# Changing a minibinder against an Embleya primase/polymerase domain

The binder covers a patch of strands and loops where aromatic and aliphatic side chains lie beside a few charged ones. This surface belongs to the target, a DNA primase/polymerase bifunctional N-terminal domain-containing protein from Embleya.

Target sequence: MEDEQVTEWFAQVGTSPGVGGIVSQLHGPAVRVVSVGPLFDVVVVATDLGQEACSLLKAANDLGPVVGTELGRLSFLIAPRGRDRWTELVADSGLSAVAQARYLSAGTYLWLPTPVPPPAPWKPMAWWVEHPRMVDGAVRLTDGAHLCAAIGVAVHTLAASALPGSG

Starting binder, 87 residues: SEEEDIKELAEALKEILGAKSVKAKVLSRDRREALEELEEILLKPEPPIIFSAKSGHVYVARPVGEGEYIAVNAYKAVIYAVEVEEA

Co-folded model of the target and the binder:
């Protein structure tokens, strides 16, 4: 179950019922979609690479919330307003795998896991790979530069694991 | 059924958009394509149309042309092409 303070924090950027025509039928499953930008930006990474980056960041106590979906991607919630810096870091990395990560900022939306899972028979479309945590009155976010570096390291780690005889 | 889902989507969008008529048809039943379309809808700068129907299905839609929409049933992972005639 999600901490009530976390729910309230995300509610600040929640999409309102009725924006774009949400029908007020109380019998439908809960949906949580939030605006990216005001409180956090997002980086979307392929699952294998993202899971390795999660391990690195978690070991360094630097990991914020991460959303998984069945698309084979992980969405990292990162400190907002870092697009220009991210673009610079990606260019400096020279790594195509880092360049394939998608940076989302203001003007986009993110489907979040709901505080309470959808009732049967419905399965959640999104889930927390790393749960959000409140620190000093806000959800603690991953730093974009730390994520870029972690992805770079993860690229090399996965490449080394794929070599013949490495296993 | 698929026929019931199409009728549900069309009736809901007709009400939401204040349209004269709405027709919908299945465009794709491929789960990966549907989830990718759902993700792309959320990446657009325009707010998506999101609604929860009595069946328990959640639909997400966006315009793609004059009187034309793409919709996704988020739980069944089905993409629909939707035509709208304004009142």
């Amino acid at each position: 179950m999600e901490d009530e303070q976390v729910t309230e924090w995300f509610a600040q950027v929640g999409t309102s019922p009725g924006v774009g025509g949400i029908v007020s039928q109380l019998h439908g499953p809960a949906v949580r979609v939030v605006s990216v930008g005001p409180l956090f930006d997002v980086v979307v990474v392929a699952t294998d690479l993202g899971q390795e980056a999660c391990s690195l960041l978690k070991a360094a106590n630097d990991l914020g919330p991460v959303v998984g979906t069945e698309l084979g991607r992980l969405s990292f919630l990162i400190a907002p307003r870092g697009r220009d810096r991210w673009t610079e870091l990606v260019a400096d990395s020279g790594l195509s795998a880092v360049a394939q990560a998608r940076y989302l900022s203001a003007g986009t939306y993110l489907w979040l896991p709901t505080p309470v899972p959808p009732p049967a028979p419905w399965k959640p479309m999104a889930w927390w790979v790393e749960h959000p945590r409140m620190v000093d009155g806000a959800v603690r976010l991953t730093d974009g530069a730390h994520l870029c570096a972690a992805i770079g390291v993860a690229v090399h780690t996965l490449a080394a694991s794929a070599l013949p005889g490495s296993g | 059924s698929e026929e019931e889902d199409i009728k549900e989507l069309a009736e809901a969008l007709k009400e939401i958009l204040g349209a004269k008529s709405v027709k919908a048809k299945v465009l794709s039943r491929d789960r990966r394509e549907a989830l990718e379309e759902l993700e792309e809808i959320l990446l657009k700068p325009e707010p998506p149309i999101i609604f929860s129907a009595k069946s328990g299905h959640v639909y997400v839609a966006r315009p793609v042309g004059e009187g034309e929409y793409i919709a996704v049933n988020a739980y069944k992972a089905v993409i629909y092409a939707v035509e709208v005639e304004e009142a």

Every structure here is a prediction, and every binding outcome is inferred from such predictions, with nothing measured. Each candidate makes changes to the best binder so far, called the incumbent, and they carry forward only if the candidate replaces it.

1. Binder Tyr75, in a loop, rests against target Pro29 and Trp122. What does removing its hydroxyl with Y75F do? Result: Predicted binding is about the same. Phe75 keeps target Trp122 and trades Pro29 for Ala30, Pro118 and Pro119, so the hydroxyl appears dispensable.

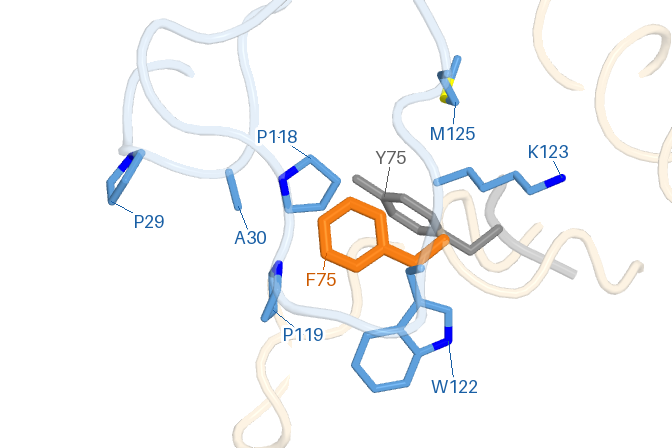
Y75F, with the old side chain gray, the new one orange, and target residues including Pro29 and Trp122 blue. Each close-up shows one of several predicted models, with close polar atoms joined by dashes; the text counts only contacts that most of the models share.

2. Binder Pro48, in strand 2, lies against target Tyr109. How does P48D fare? Result: The candidate is a poorer predicted binder. Asp48 makes a backbone hydrogen bond with target Ile22, but neither it nor binder Leu42 packs against Tyr109. A carboxylate probably suits this aromatic surface less than proline's nonpolar ring does.

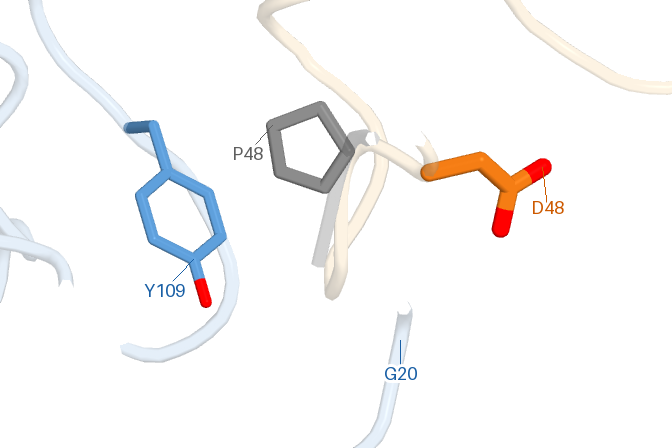
P48D with target Gly20 and Tyr109.

3. In helix 2, binder Leu38 contacts target Trp111, and binder Leu43 contacts target Leu104. What follows from shrinking both with L38V and L43A? Result: Expected binding is essentially unchanged. Val38 meets target Trp111 and Met125, while Ala43 only grazes Arg102 and Thr108. Gains elsewhere, including a salt bridge from binder Glu36 to target Arg73, may offset the lost Leu104 contact.

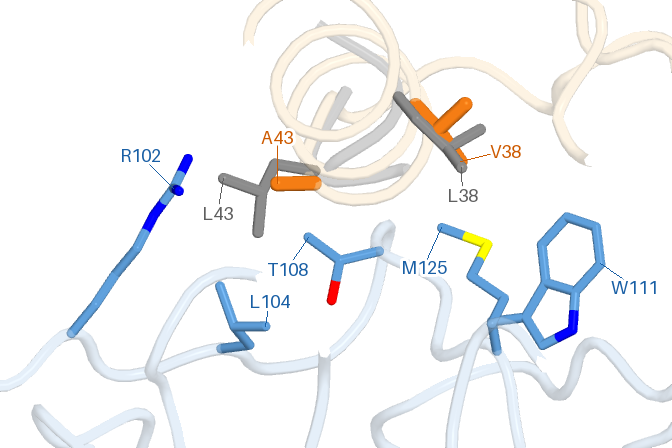
L38V and L43A with target Arg102, Leu104, Thr108, Trp111 and Met125.

4. Binder Leu35, in helix 2, sits against target Glu70, Leu71 and Met125. What is the effect of L35V? Result: A weaker binder is expected. Val35 touches the same residues, so the contacts do not explain the drop. Valine's shorter reach or lower helix propensity may contribute.

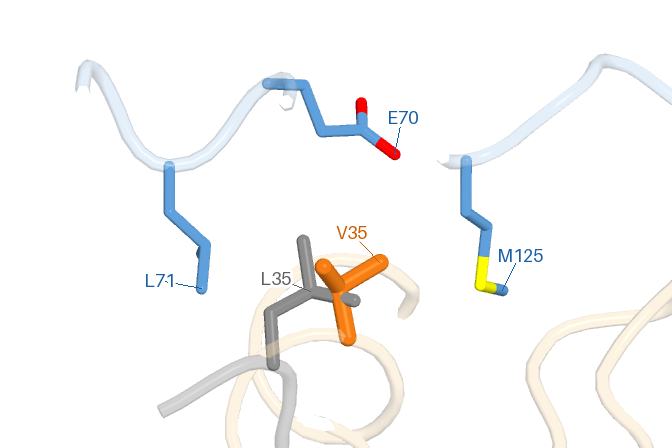
L35V with target Glu70, Leu71 and Met125.

5. Binder Arg31, in helix 2, leans on target Glu70 and forms a salt bridge with it. How does R31Y compare? Result: This is a far poorer predicted binder, and it cannot be placed reliably on the target. Tyrosine has no positive charge, which suggests that the salt bridge helps anchor the helix.

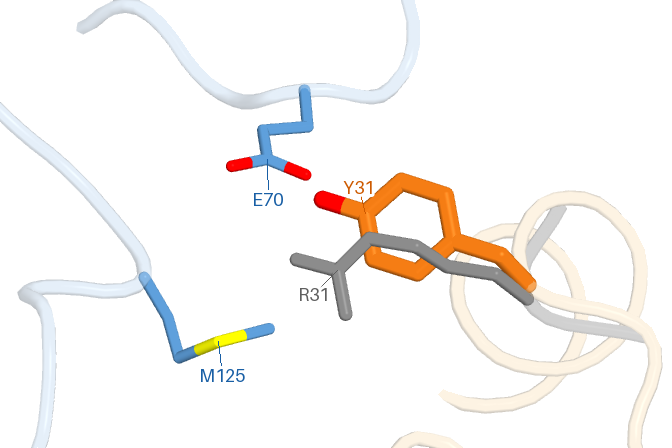
R31Y laid onto the incumbent's pose, with target Glu70 and Met125.

6. Binder Arg31 pairs with target Glu70, and binder Pro48 contacts target Tyr109. What happens with R31N and P48S together? Result: The candidate is expected to be a much weaker binder. Its position on the target is uncertain. Losing the charge would explain both outcomes at position 31, although Ser48 may share the blame.

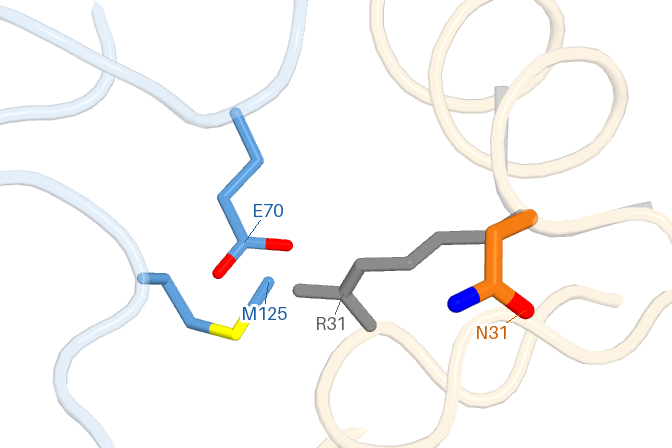
R31N with target Glu70 and Met125.

7. Binder Leu43 contacts target Leu104, while binder Ser52, in strand 2, brushes target Gly28 and Pro29. What do L43S and S52I do? Result: Predicted binding stays level with the incumbent's. Ser43 only skims target Thr108, whereas Ile52 meets target Leu26 and hydrogen-bonds through its backbone to Ser24. A loss at one site may cancel a gain at the other.

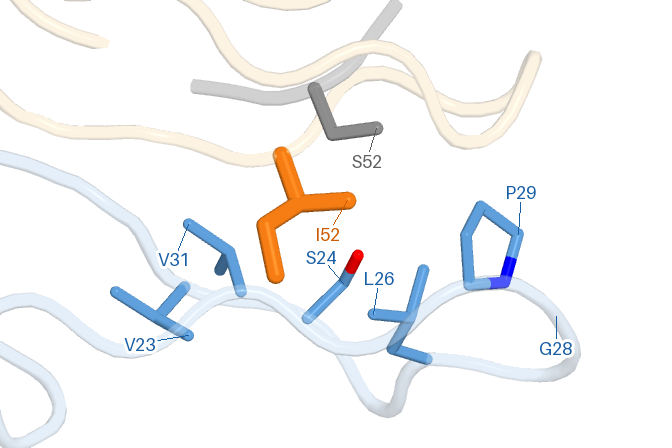
S52I with target residues including Ser24, Leu26, Gly28 and Pro29.

8. Binder Ala74, in a loop, touches target Trp111. Does the added bulk of A74V matter? Result: The candidate is a comparable predicted binder. Val74 reaches target Met125 as well as Trp111, so there seems to be room here, with little reward for filling it.

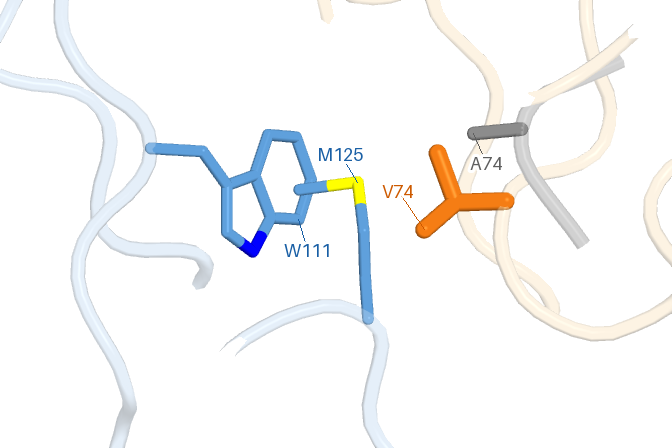
A74V with target Trp111 and Met125.

9. In helix 2, binder Glu39 lies against target Leu71 and forms a salt bridge with Arg73, while binder Glu40 has no consistent partner. How do E39S and E40D fare? Result: Together they give a poorer predicted binder, with no dependable placement. Loss of the Glu39 interactions is the likelier cause, though aspartate may also destabilize the helix.

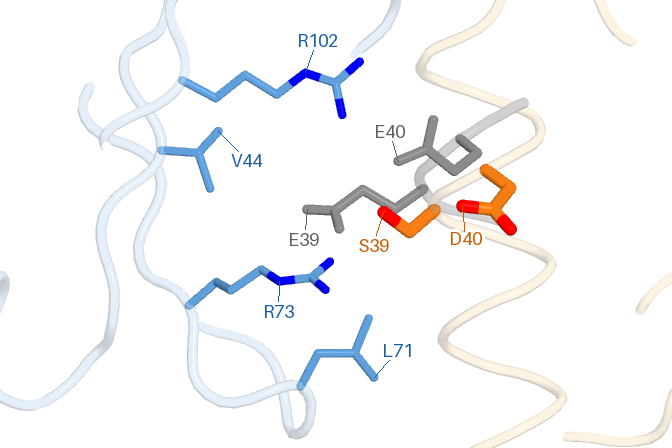
E39S and E40D with target Val44, Leu71, Arg73 and Arg102.

10. Binder Leu43 makes a nonpolar contact with target Leu104. What does introducing an amide with L43Q do? Result: The candidate is a better predicted binder and becomes the incumbent. Gln43 retains Leu104 and adds a hydrogen bond to target Arg102. Glutamine probably succeeds by combining a polar tip with the length that alanine and serine lack.

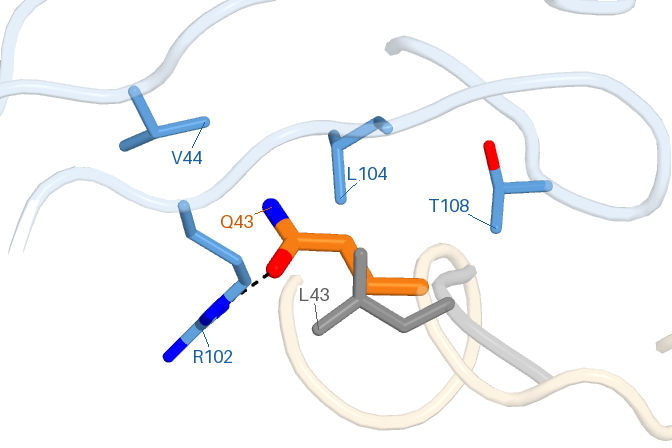
L43Q with target Val44, Arg102, Leu104 and Thr108.

11. In this incumbent, binder Pro48 contacts target Tyr109 and shares a backbone hydrogen bond with Ile22, while binder Tyr75 touches target Trp122. What comes of P48V with Y75N? Result: A stronger binder is expected, and both changes carry forward. The new residues keep those partners. Binder Pro45 gains target Thr108, and binder Ile50 trades target Val33 for Tyr109. Valine's preference for strands may help, but neither change can be credited alone.

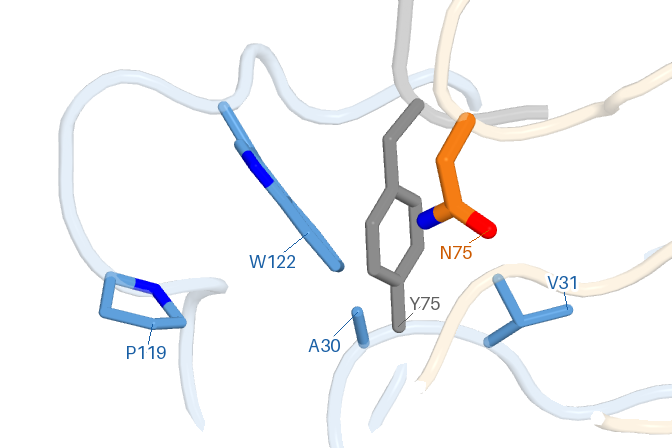
Y75N with target Ala30, Val31, Pro119 and Trp122.

12. Binder Phe51, in strand 2, makes only glancing contact with target Ser24 and Leu26. How does F51L compare? Result: Predicted binding hardly moves. Leu51 touches the same pair just as lightly, suggesting that the ring adds little at the interface.

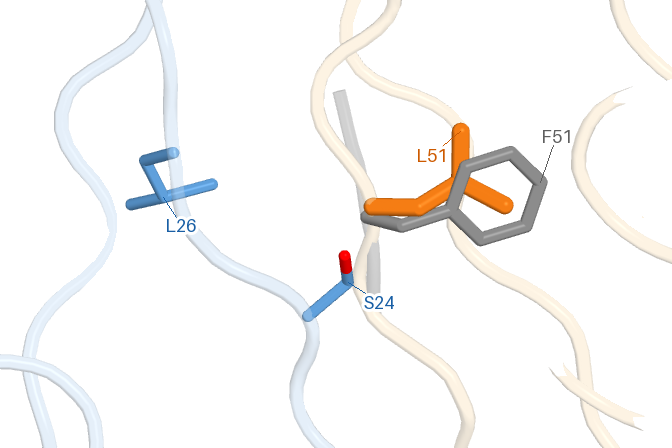
F51L with target Ser24 and Leu26.

13. Binder Leu38 now rests on target Trp111 and Met125. What is the effect of L38F? Result: This is a better predicted binder, and it takes over as incumbent. Phe38 keeps Trp111 but gives up Met125, and binder Pro47 gains target Gly20. A broad aromatic ring may fit the tryptophan better than leucine or valine does, although the contacts alone do not explain the gain.

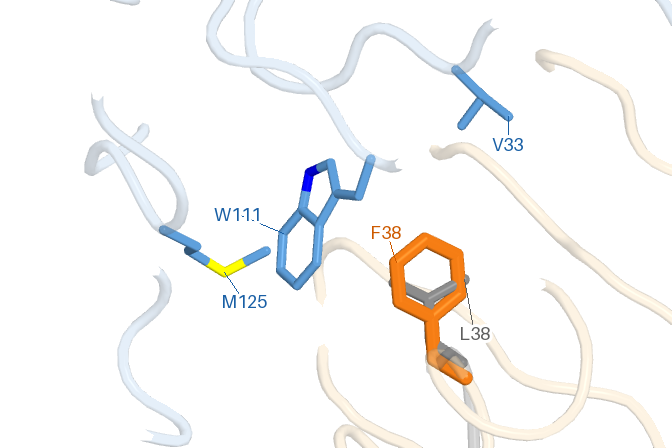
L38F with target Val33, Trp111 and Met125.

14. Binder Leu42, in helix 2, nestles among target Val33, Tyr109 and Trp111, with a backbone hydrogen bond to Tyr109. Binder Ile50, in strand 2, touches target Val23 and Tyr109 and pairs its backbone with Ile22 and Ser24. What do L42I and I50W do? Result: The candidate is expected to be a far weaker binder. Ile42 loses Val33, while Trp50 lies against target Leu26, Val33 and Tyr109 without the backbone pairing. The bulky indole may pry the strands apart, but its effect cannot be separated from that of Ile42.

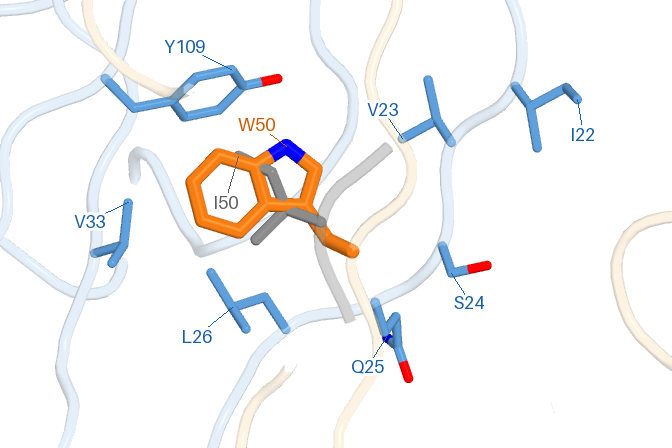
I50W with target residues including Ile22, Ser24, Leu26, Val33 and Tyr109.

15. Binder Glu40 now forms a salt bridge with target Arg102. What follows from E40S? Result: Expected binding is much the same. Ser40 has no lasting target contact, and binder Leu35 regains target Met125. The bridge appears optional, perhaps because binder Gln43 also engages Arg102.

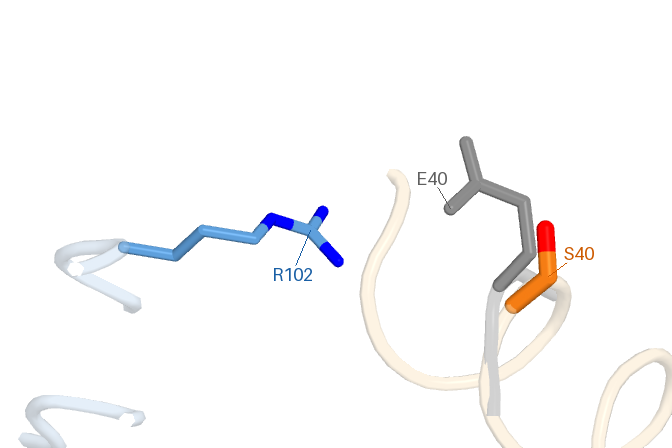
E40S with target Arg102.

16. Binder Lys44, in a loop, lightly brushes target Gly107 and Thr108. How does K44M fare? Result: It gives a poorer predicted binder. Met44 makes the same faint contacts, but binder Pro45 loses target Thr108. Replacing the charge with a nonpolar group may shift the loop.

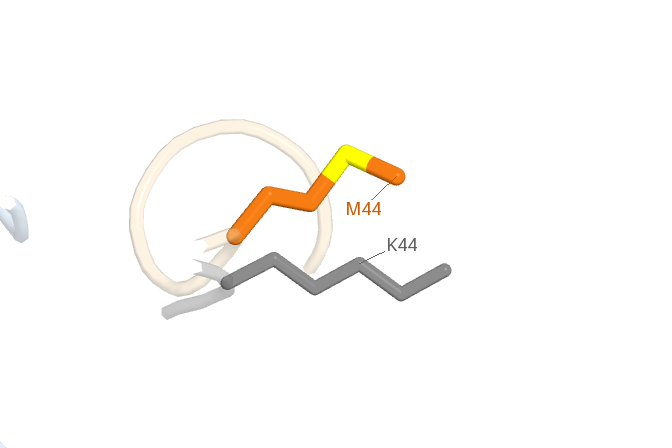
K44M, with no target residue near enough to draw.

The best design overall is candidate 13, which carries L38F, L43Q, P48V and Y75N. It is a far better predicted binder than the starting design, and its interface is modelled with confidence.

Final binder: SEEEDIKELAEALKEILGAKSVKAKVLSRDRREALEEFEEILQKPEPVIIFSAKSGHVYVARPVGEGEYIAVNANKAVIYAVEVEEA

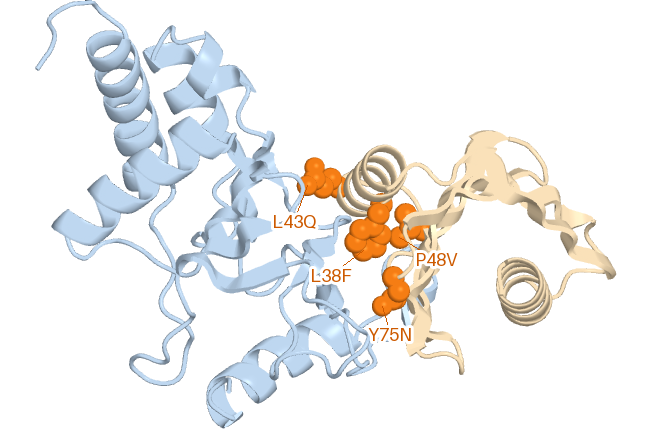
The final complex, with the target pale blue, the binder pale orange, and side chains that differ from the start as orange spheres.

The predictions favor a binder that holds this target with helix 2 and strand 2. On the helix, they favor a positive side chain at 31 for target Glu70 and, less certainly, a negative one at 39 for target Arg73. Nonpolar packing comes from binder Leu35 against target Leu71, and from binder Phe38 and Leu42 against target Trp111. Binder position 43 does best with a long polar side chain that reaches both target Leu104 and Arg102.

On the strand, the predictions favor nonpolar residues of modest size at 48 and 50, which cover target Tyr109 while their backbone pairs with target Ile22 and Ser24. Binder positions 40, 51, 74 and 75 appear more tolerant. The changes to avoid for predicted binding are removing the charge at 31, shortening Leu35 to valine, and placing aspartate at 48 or methionine at 44, along with the pairs E39S with E40D and L42I with I50W.